# An antibody Fv against the bacterial UPF0235 protein NIDE3568

The surface that this antibody covers on NIDE3568 is made mostly of helices and their adjoining loops, where charged side chains lie among polar and hydrophobic ones.

Target sequence: MREPQATEREQAVRATSEGVTISVHVQPKASRSECAGLHGHAVKIRIAAPPADGAANAELCRFLARCCEVPLSAVHILSGAGSRQKRVLVKGRTAEQVRAQLHLE

Starting Fv: VH: QVQLQESGPGLVKPSQTLSLTCSFSGFSLPIKRLIFGWIRQPSGKGLEWLAHIRMTGFKRYNPSLKSRLTISKDTSKNQVSLKITSVTAADTAVYFCAHLKPYEMYFDYWGQGTLVTVSS VL: DIQMTQSTSSLSASVGDRVTITCRASQSISGEVNWYQQKPGKAVKLLIYYASKLYSGVPSRFSGSGSGTDYTLTISSLQQEDFATYFCQQYYQPSLTFGQGTKLEIK

Predicted starting complex, target first:
Amino acid sequence: MREPQATEREQAVRATSEGVTISVHVQPKASRSECAGLHGHAVKIRIAAPPADGAANAELCRFLARCCEVPLSAVHILSGAGSRQKRVLVKGRTAEQVRAQLHLE
Amino acid sequence: QVQLQESGPGLVKPSQTLSLTCSFSGFSLPIKRLIFGWIRQPSGKGLEWLAHIRMTGFKRYNPSLKSRLTISKDTSKNQVSLKITSVTAADTAVYFCAHLKPYEMYFDYWGQGTLVTVSS
Amino acid sequence: DIQMTQSTSSLSASVGDRVTITCRASQSISGEVNWYQQKPGKAVKLLIYYASKLYSGVPSRFSGSGSGTDYTLTISSLQQEDFATYFCQQYYQPSLTFGQGTKLEIK
């Protein structure tokens, strides 16, 4: 058994001067939105929305805001809006808090 | 089997602080994954969410009541508590403790509730 | 805050009837609504989550539907034990709010 998850979750969820960035792999068209854990250096998140970028992106931001207990306005997609691979900024929490609330520990 | 039990004072005088405790047991998840909320219901009226706390420590309050509410946890006793300051007759209600499911944000397990009456 | 309005406070029906209870949100909530049943002297029970998904152990005569601002709970064939008050609850915003409740009375 490997121990790479500590390094992987530190790379997937990182503190920055503006907040916490999360590397996300999105799986749309799920029956419910949920965090499916680490997948390499990204957090796999299933999204209960069609794959059209606008719907899945809106649901992703609402899901992360809900998980992290922050206002929706504190969650921003920094890159990858049209891609399943995204970087998302969450303001108002620490990286340790975000990892705990996404159950990555 | 999951159990939630509210404990409260029954009767509280106006202007005093109302203190409630919820004892929980029987969850199969690690305690840090649990979220508990307080909901109240005045006689013959609807449900009002008051606050919830993640057992990691994060708290959220109903904004209309936030200045009077304090939610807390005691992980060693498997308890969460709620305090409401400066109570009036409008705070007379049945108070429920409930488990809040993360991600889907529903209350899947409820206590049976405890009546608190605010009266002189 | 998002207001959840259940315009009917009390509804009478007979065993076997199809019953529909409505809930309107003050803004679009993308299906992020749950439904609960409350009987006197008993713990509140979750029935439906995410607008239409049946919670485990809930009888199949219960169903939910809706989109945008308008959501419904349906009981396809009312049973004697379905006498209760029913509440909707939104979670689109972090400030959770409930509807005022609809009391279902069996004739």
């Amino acid at each position: 058994m490997r121990e790479p998850q500590a390094t992987e979750r530190e790379q997937a969820v990182r503190a920055t001067s503006e907040g916490v960035t999360i590397s996300v792999h999105v799986q749309p068209k799920a029956s419910r939105s949920e965090c499916a854990g680490l997948h390499g250096h990204a957090v796999k998140i299933r999204i209960a929305a069609p794959p059209a970028d606008g719907a899945a992106n809106a649901e992703l931001c609402r899901f992360l805001a809900r998980c992290c207990e922050v206002p929706l306005s504190a969650v921003h997609i920094l890159s990858g809006a049209g891609s399943r691979q995204k970087r998302v900024l969450v303001k108002g929490r620490t990286a340790e808090q975000v990892r705990a609330q996404l159950h990555l520990e | 089997q999951v159990q939630l039990q509210e404990s409260g004072p029954g009767l509280v005088k106006p202007s005093q602080t109302l203190s409630l405790t919820c004892s929980f047991s029987g969850f199969s998840l690690p305690i840090k994954r649990l979220i508990f909320g307080w909901i109240r219901q005045p006689s013959g009226k609807g449900l009002e969410w008051l606050a919830h706390i993640r057992m990691t420590g994060f708290k959220r309050y109903n904004p209309s009541l936030k200045s009077r509410l304090t939610i807390s946890k005691d992980t060693s006793k498997n308890q969460v508590s709620l305090k409401i300051t400066s109570v009036t007759a409008a705070d007379t209600a049945v108070y429920f403790c409930a488990h809040l499911k993360p991600y889907e944000m529903y209350f899947d397990y409820w206590g049976q509730g405890t009546l608190v009456t605010v009266s002189s | 805050d998002i207001q959840m309005t259940q315009s009917t406070s009390s509804l009478s029906a007979s065993v076997g009837d199809r019953v529909t209870i409505t809930c309107r949100a003050s803004q679009s909530i993308s299906g992020e609504v749950n439904w609960y049943q409350q009987k006197p002297g008993k713990a509140v029970k979750l029935l439906i989550y995410y607008a239409s998904k049946l919670y485990s152990g809930v009888p199949s005569r219960f169903s939910g539907s809706g989109s945008g601002t308008d959501y419904t709970l349906t009981i396809s064939s009312l049973q004697q034990e379905d006498f209760a008050t029913y509440f909707c609850q939104q979670y689109y915003q972090p400030s959770l709010t409930f509807g005022q409740g609809t009391k279902l009375e069996i004739k």

All structures and binding changes here come from computational prediction and scoring, not from experiment. Residues are numbered sequentially along each chain, without an antibody numbering scheme.

At the start, heavy-chain CDR-H2 lies around target E69, CDR-H3 reaches target R32, F63 and R66, and CDR-H1 meets target H103. The light chain faces target R62 and R66.

## 1. Heavy-chain M105W

Heavy-chain M105, in CDR-H3, rests against target R66. With tryptophan in its place, predicted binding is essentially unchanged, and the starting design is kept. The indole touches target R66 and E69, and heavy-chain Y103 gains contact with target E34. However, heavy-chain R54 stops packing against target E69, and Y103 loses its backbone hydrogen bond to target R66. The gains and losses plausibly cancel.

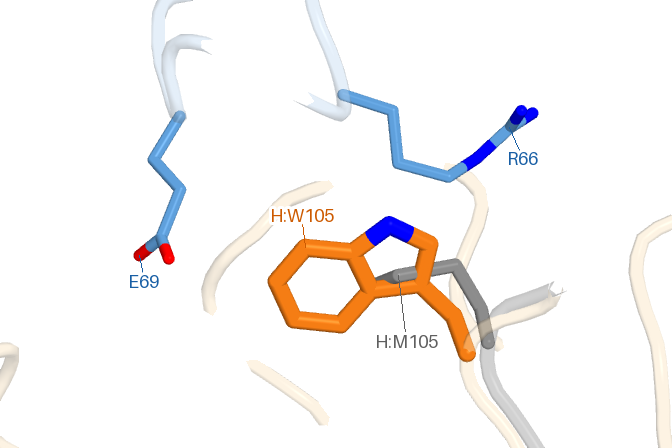
Heavy-chain M105W, with the old side chain in gray, the new one in orange, and target R66 and E69 in blue. In every panel, a dashed line is a polar contact in that particular model; the text follows the consensus of the predictions, so the two can differ.

## 2. Heavy-chain R60L

This mutant puts leucine in place of a CDR-H2 arginine that forms a salt bridge with target E69 and hydrogen-bonds to its backbone, close to the like charge of target R93. Predicted binding is far weaker. The antibody can no longer be placed reliably, which suggests that the bonds to E69 outweigh any repulsion from R93.

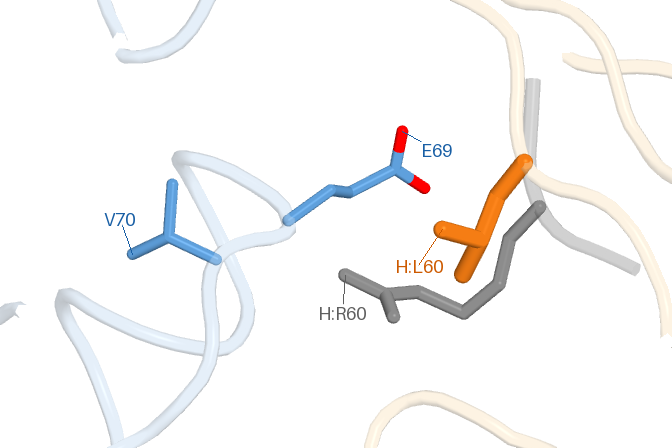
Heavy-chain R60L beside target E69 and V70.

## 3. Light-chain S30G/Y50K

Light-chain S30, in CDR-L1, has no steady target contact, while Y50, in CDR-L2, grazes target S31 and A48. Together the substitutions are predicted to stabilize the complex, and this mutant becomes the best design so far.

G30 also lacks a steady contact, and K50 only brushes target A48 and E59. Heavy-chain Y103 now meets target S33 and heavy-chain K101 approaches target R32, while heavy-chain M105 and light-chain Y92 lose their packing. Attraction between the new lysine and target E59 may help, but neither substitution can be credited alone.

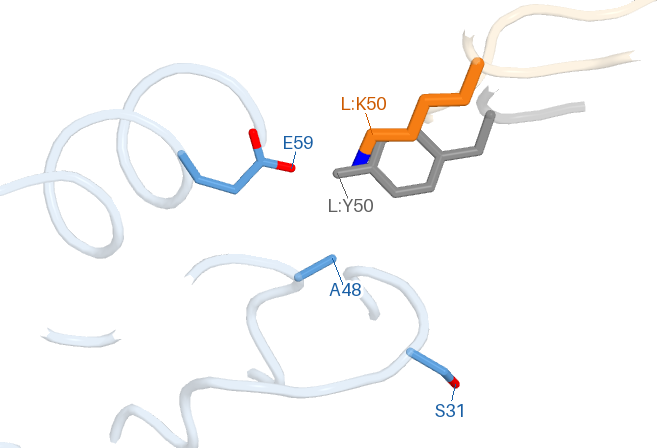
Light-chain Y50K with target S31, A48 and E59.

## 4. Heavy-chain F58Y

In the best design so far, heavy-chain F58 of CDR-H2 lies against target E69 and R93. Adding a hydroxyl to its ring is predicted to destabilize the complex severely. No dependable binding arrangement emerges, so the cause is uncertain; the site may lack room or a hydrogen-bond partner for the added group.

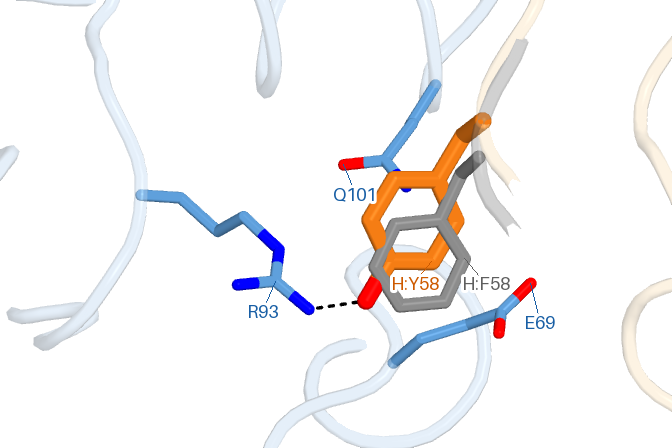
Heavy-chain F58Y among target E69, R93 and Q101.

## 5. Heavy-chain F58T

The same phenylalanine, lying against target E69 and R93, now gives way to the smaller threonine. By the score, this mutant is inferior. T58 still touches target E69 and hydrogen-bonds to target Q101, and heavy-chain R54 gains contact with target C67. These additions apparently do not repay the loss of the ring's packing against target R93.

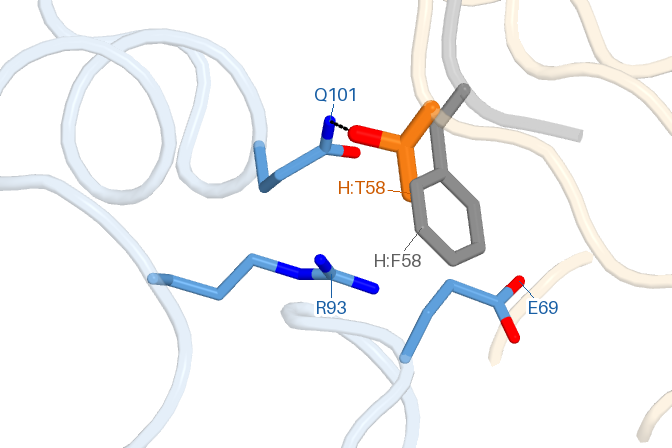
Heavy-chain F58T with target E69, R93 and Q101.

## 6. Heavy-chain R54E

Heavy-chain R54, in CDR-H2, forms a salt bridge with target E69, hydrogen-bonds to the backbone of target R66 and touches target Q101. Reversing its charge makes predicted binding much weaker and leaves the antibody's placement uncertain. Glutamate cannot donate that hydrogen bond and probably repels E69.

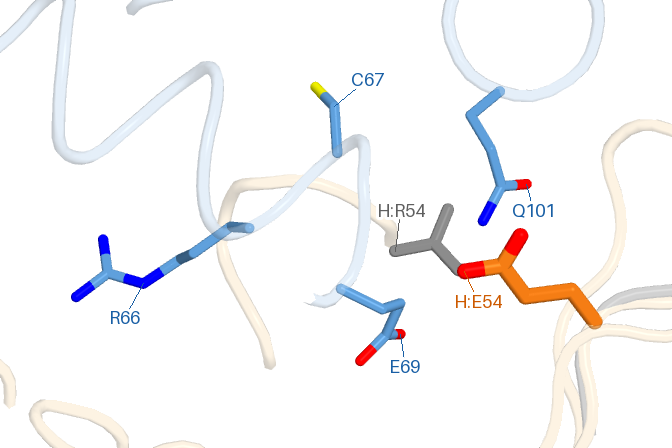
Heavy-chain R54E laid onto the earlier design's pose, with target R66, C67, E69 and Q101.

## 7. Heavy-chain F58T/Y103I

Threonine again replaces heavy-chain F58 beside target E69 and R93. Isoleucine replaces Y103 of CDR-H3, which contacts target S33 and F63 and makes a backbone hydrogen bond to target R66. The double mutant is far inferior by the score, and its contacts cannot be assigned with confidence. Because F58T alone costs less, Y103I probably adds to the damage.

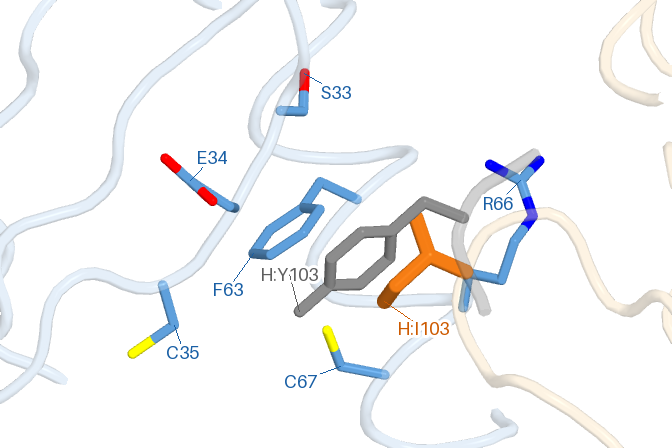
Heavy-chain Y103I with target S33, E34, C35, F63, R66 and C67.

## 8. Heavy-chain T56H/Y103M

Heavy-chain T56, in CDR-H2, hydrogen-bonds to target Q101, while heavy-chain Y103 sits against target S33 and F63. Changing them to histidine and methionine is predicted to destabilize the complex.

H56 trades the hydrogen bond for contact with target A100. M103 touches target F63 and C67 and preserves the backbone bond to target R66. Heavy-chain M105 regains contact with R66, but heavy-chain E104 loses its salt bridge to target R32. The lost polar bonds may explain the decline, although the two substitutions' effects cannot be separated.

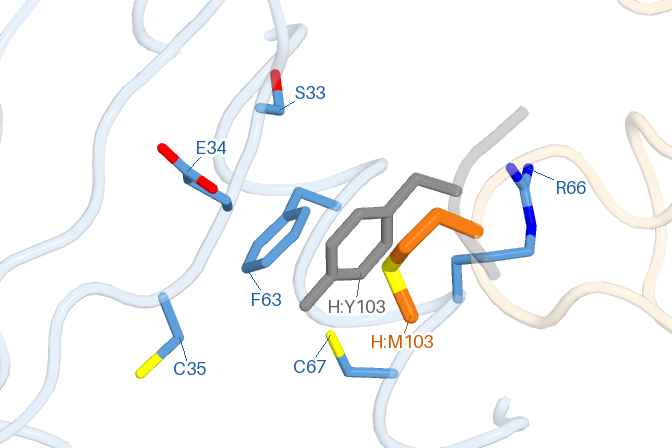
Heavy-chain Y103M near target S33, F63, R66 and C67.

## 9. Heavy-chain K101G/light-chain K50Y

Glycine replaces heavy-chain K101, a CDR-H3 residue near the like charge of target R32. Light-chain K50, which skims target A48 and E59, reverts to tyrosine. Predicted binding is far weaker, with no trustworthy model of the complex. Glycine may loosen the loop, and the reversion may undo an earlier gain, but either could dominate.

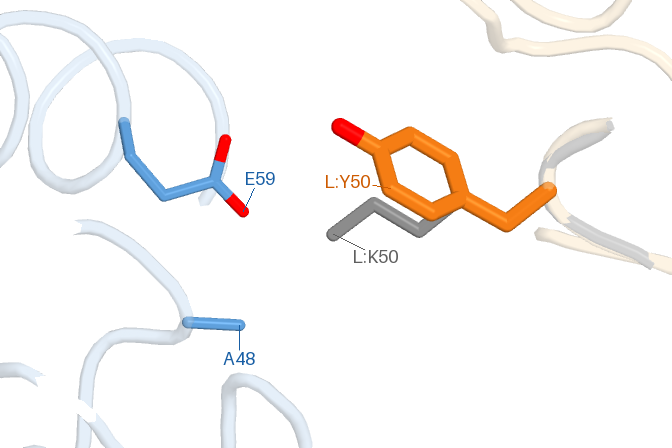
Light-chain K50Y laid onto the earlier design's pose, with target A48 and E59.

## 10. Heavy-chain R54G/K101E

This mutant removes the heavy-chain R54 side chain, which engages target R66, E69 and Q101, and reverses the charge of heavy-chain K101 near target R32. The pair is predicted to destabilize the complex greatly, and the binding geometry is unresolved. Any attraction between the new glutamate and R32 seems insufficient to offset the missing arginine, a disturbed CDR-H3, or both.

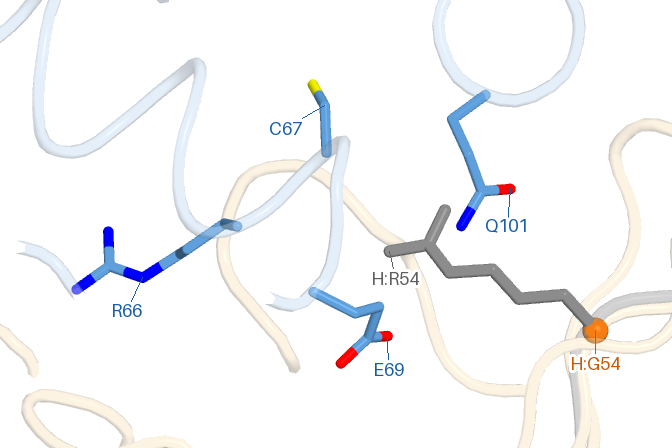
Heavy-chain R54G superimposed on the earlier design's pose, with target R66, C67, E69 and Q101.

## 11. Heavy-chain Y103T

Here heavy-chain Y103 changes alone, with threonine replacing the ring that meets target S33 and F63. The mutant proves far inferior by the score and cannot be positioned with confidence. A short, branched side chain probably cannot span this patch, a reading consistent with the isoleucine mutant and with the milder loss in the mutant carrying the longer methionine.

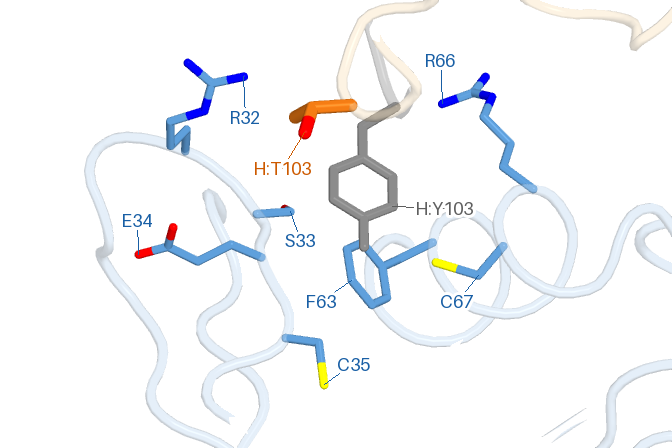
Heavy-chain Y103T laid onto the earlier design's pose, near target S33, F63, R66 and C67.

## 12. Heavy-chain P102N

Asparagine replaces heavy-chain P102, a CDR-H3 residue with no persistent target contact. Predicted binding is far stronger, and the substitution joins light-chain S30G/Y50K in the best design so far.

N102 itself only grazes target C67. Elsewhere, heavy-chain M105 returns to target R66, and the light-chain framework residue Y49 now lies against target R32 and hydrogen-bonds to it. Proline restricts backbone geometry, so replacing it may let the loop and its neighbors settle more closely onto the target.

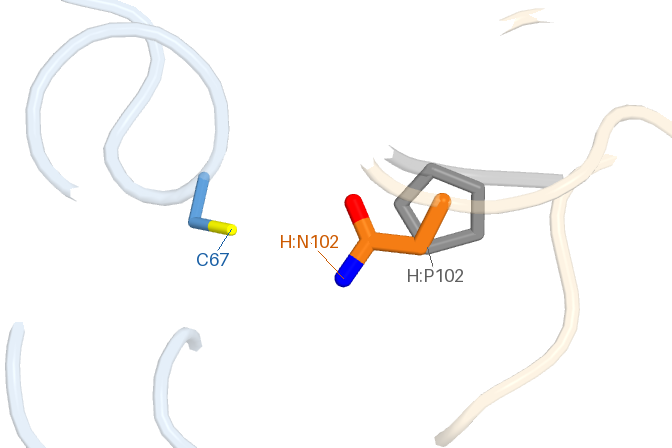
Heavy-chain P102N beside target C67.

## 13. Heavy-chain R33Y

Heavy-chain R33, in CDR-H1, leans on target H103. Tyrosine here gives weaker predicted binding than the best design so far. The ring still touches H103, so the contacts do not explain the difference.

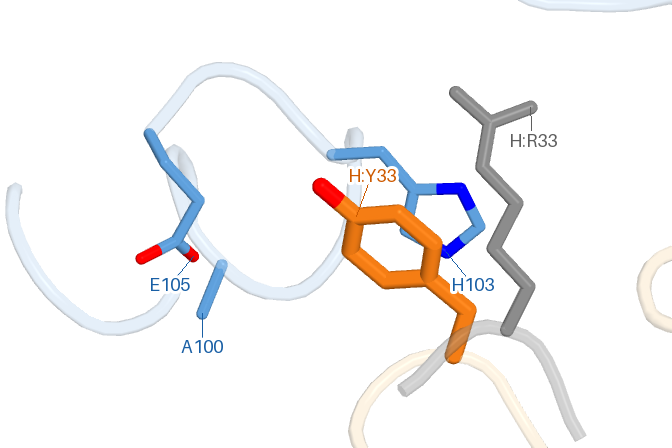
Heavy-chain R33Y with target A100, H103 and E105.

## 14. Heavy-chain F58W/R60Y

Heavy-chain F58 now contacts target E69, R93, Q97 and Q101, while heavy-chain R60 holds E69 through a salt bridge and a bond to its backbone. Substituting tryptophan and tyrosine is predicted to destabilize the complex severely, and no reliable structure results. Crowding at position 58 and lost charge at position 60 are both plausible, given the single mutants at these sites.

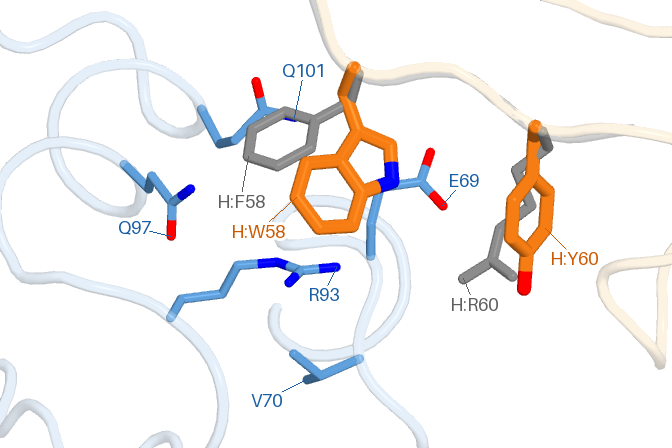
Heavy-chain F58W/R60Y laid onto the earlier design's pose, with target E69, V70, R93, Q97 and Q101.

## 15. Heavy-chain K101N

Neutral asparagine replaces heavy-chain K101, whose positive charge sits near target R32. The result is inferior by the score. N101 makes only glancing contact with R32, and light-chain Y49 loses its hydrogen bond to that arginine, although heavy-chain H52 gains one to target E69. Lysine may support the local arrangement in a way that outweighs its apparent repulsion.

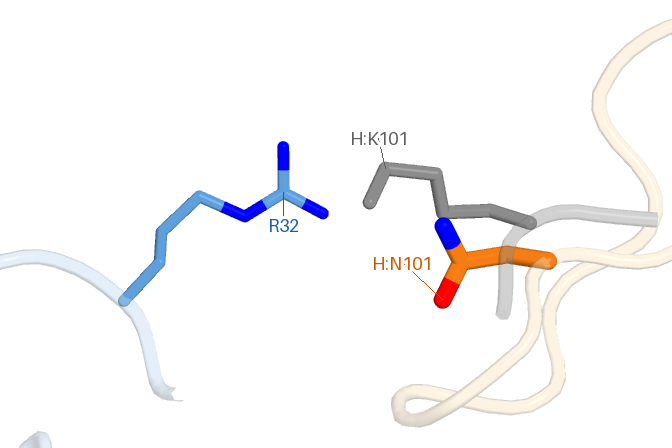
Heavy-chain K101N beside target R32.

## 16. Heavy-chain E104D

Heavy-chain E104, in CDR-H3, forms a salt bridge with target R32; aspartate keeps the charge but is one methylene shorter. Predicted binding becomes much weaker. D104 scarcely reaches R32, the salt bridge disappears, and light-chain Y49 no longer packs against the arginine. Glutamate's length probably holds R32 where both antibody chains can engage it.

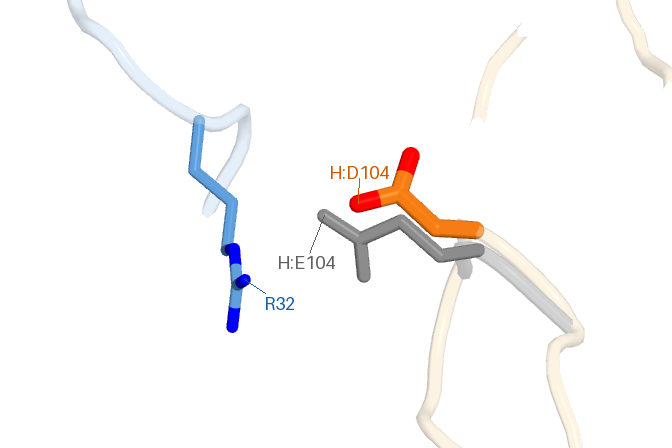
Heavy-chain E104D with target R32.

## 17. Heavy-chain R33L

Leucine takes the place of heavy-chain R33 against target H103. This substitution is predicted to destabilize the complex. The contact with H103 persists and heavy-chain H52 gains a hydrogen bond to target E69, so the contacts again offer no explanation. Since tyrosine also falls short, arginine's charge or flexible reach may matter.

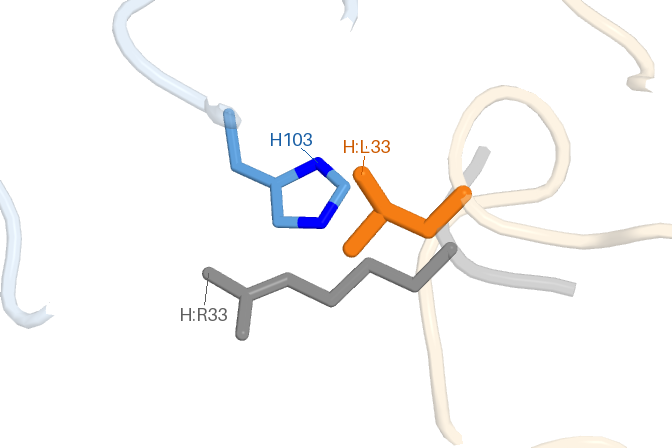
Heavy-chain R33L beside target H103.

## The final design

The best design overall carries light-chain S30G/Y50K and heavy-chain P102N. Its predicted binding is far stronger than that of the starting Fv, and its interface is modelled with confidence.

Final Fv: VH: QVQLQESGPGLVKPSQTLSLTCSFSGFSLPIKRLIFGWIRQPSGKGLEWLAHIRMTGFKRYNPSLKSRLTISKDTSKNQVSLKITSVTAADTAVYFCAHLKNYEMYFDYWGQGTLVTVSS VL: DIQMTQSTSSLSASVGDRVTITCRASQSIGGEVNWYQQKPGKAVKLLIYKASKLYSGVPSRFSGSGSGTDYTLTISSLQQEDFATYFCQQYYQPSLTFGQGTKLEIK

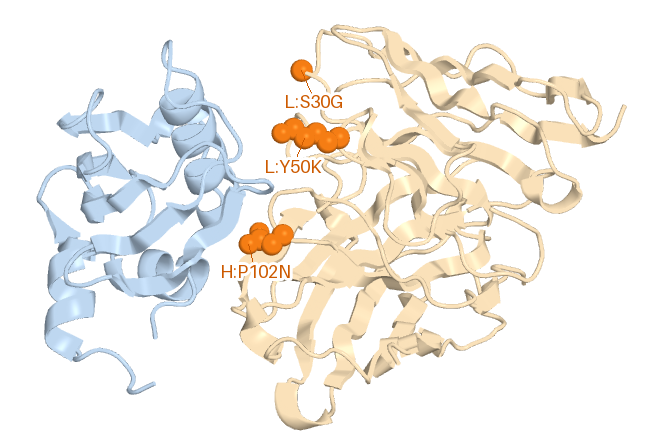
The final complex, with the target in pale blue, the antibody in pale orange, and side chains that differ from the start as orange spheres.

## What this target wants from a binder

Around target E69, the predictions favor arginines at heavy-chain positions 54 and 60, each combining a salt bridge with a hydrogen bond to the target backbone. Beside them, heavy-chain position 58 does best with phenylalanine, and heavy-chain T56 offers a hydrogen bond to target Q101. Against target H103, heavy-chain R33 is preferred to tyrosine or leucine.

In heavy-chain CDR-H3, the predictions favor tyrosine at 103 to span target S33, E59, F63 and R66, glutamate at 104 to reach target R32, and asparagine over proline at 102. Heavy-chain Y106 and light-chain Y49 also hydrogen-bond to target R32, while light-chain E32 and Y91 engage target R66. Light-chain G30 and K50 are favored as a pair, and heavy-chain position 105 accepts methionine or tryptophan, at least in the starting design.

The predictions argue against removing the positive charges around target E69, enlarging or shrinking heavy-chain F58, putting short branched residues at heavy-chain position 103, or shortening heavy-chain E104. They also discourage replacing heavy-chain K101 merely because it lies near a like charge.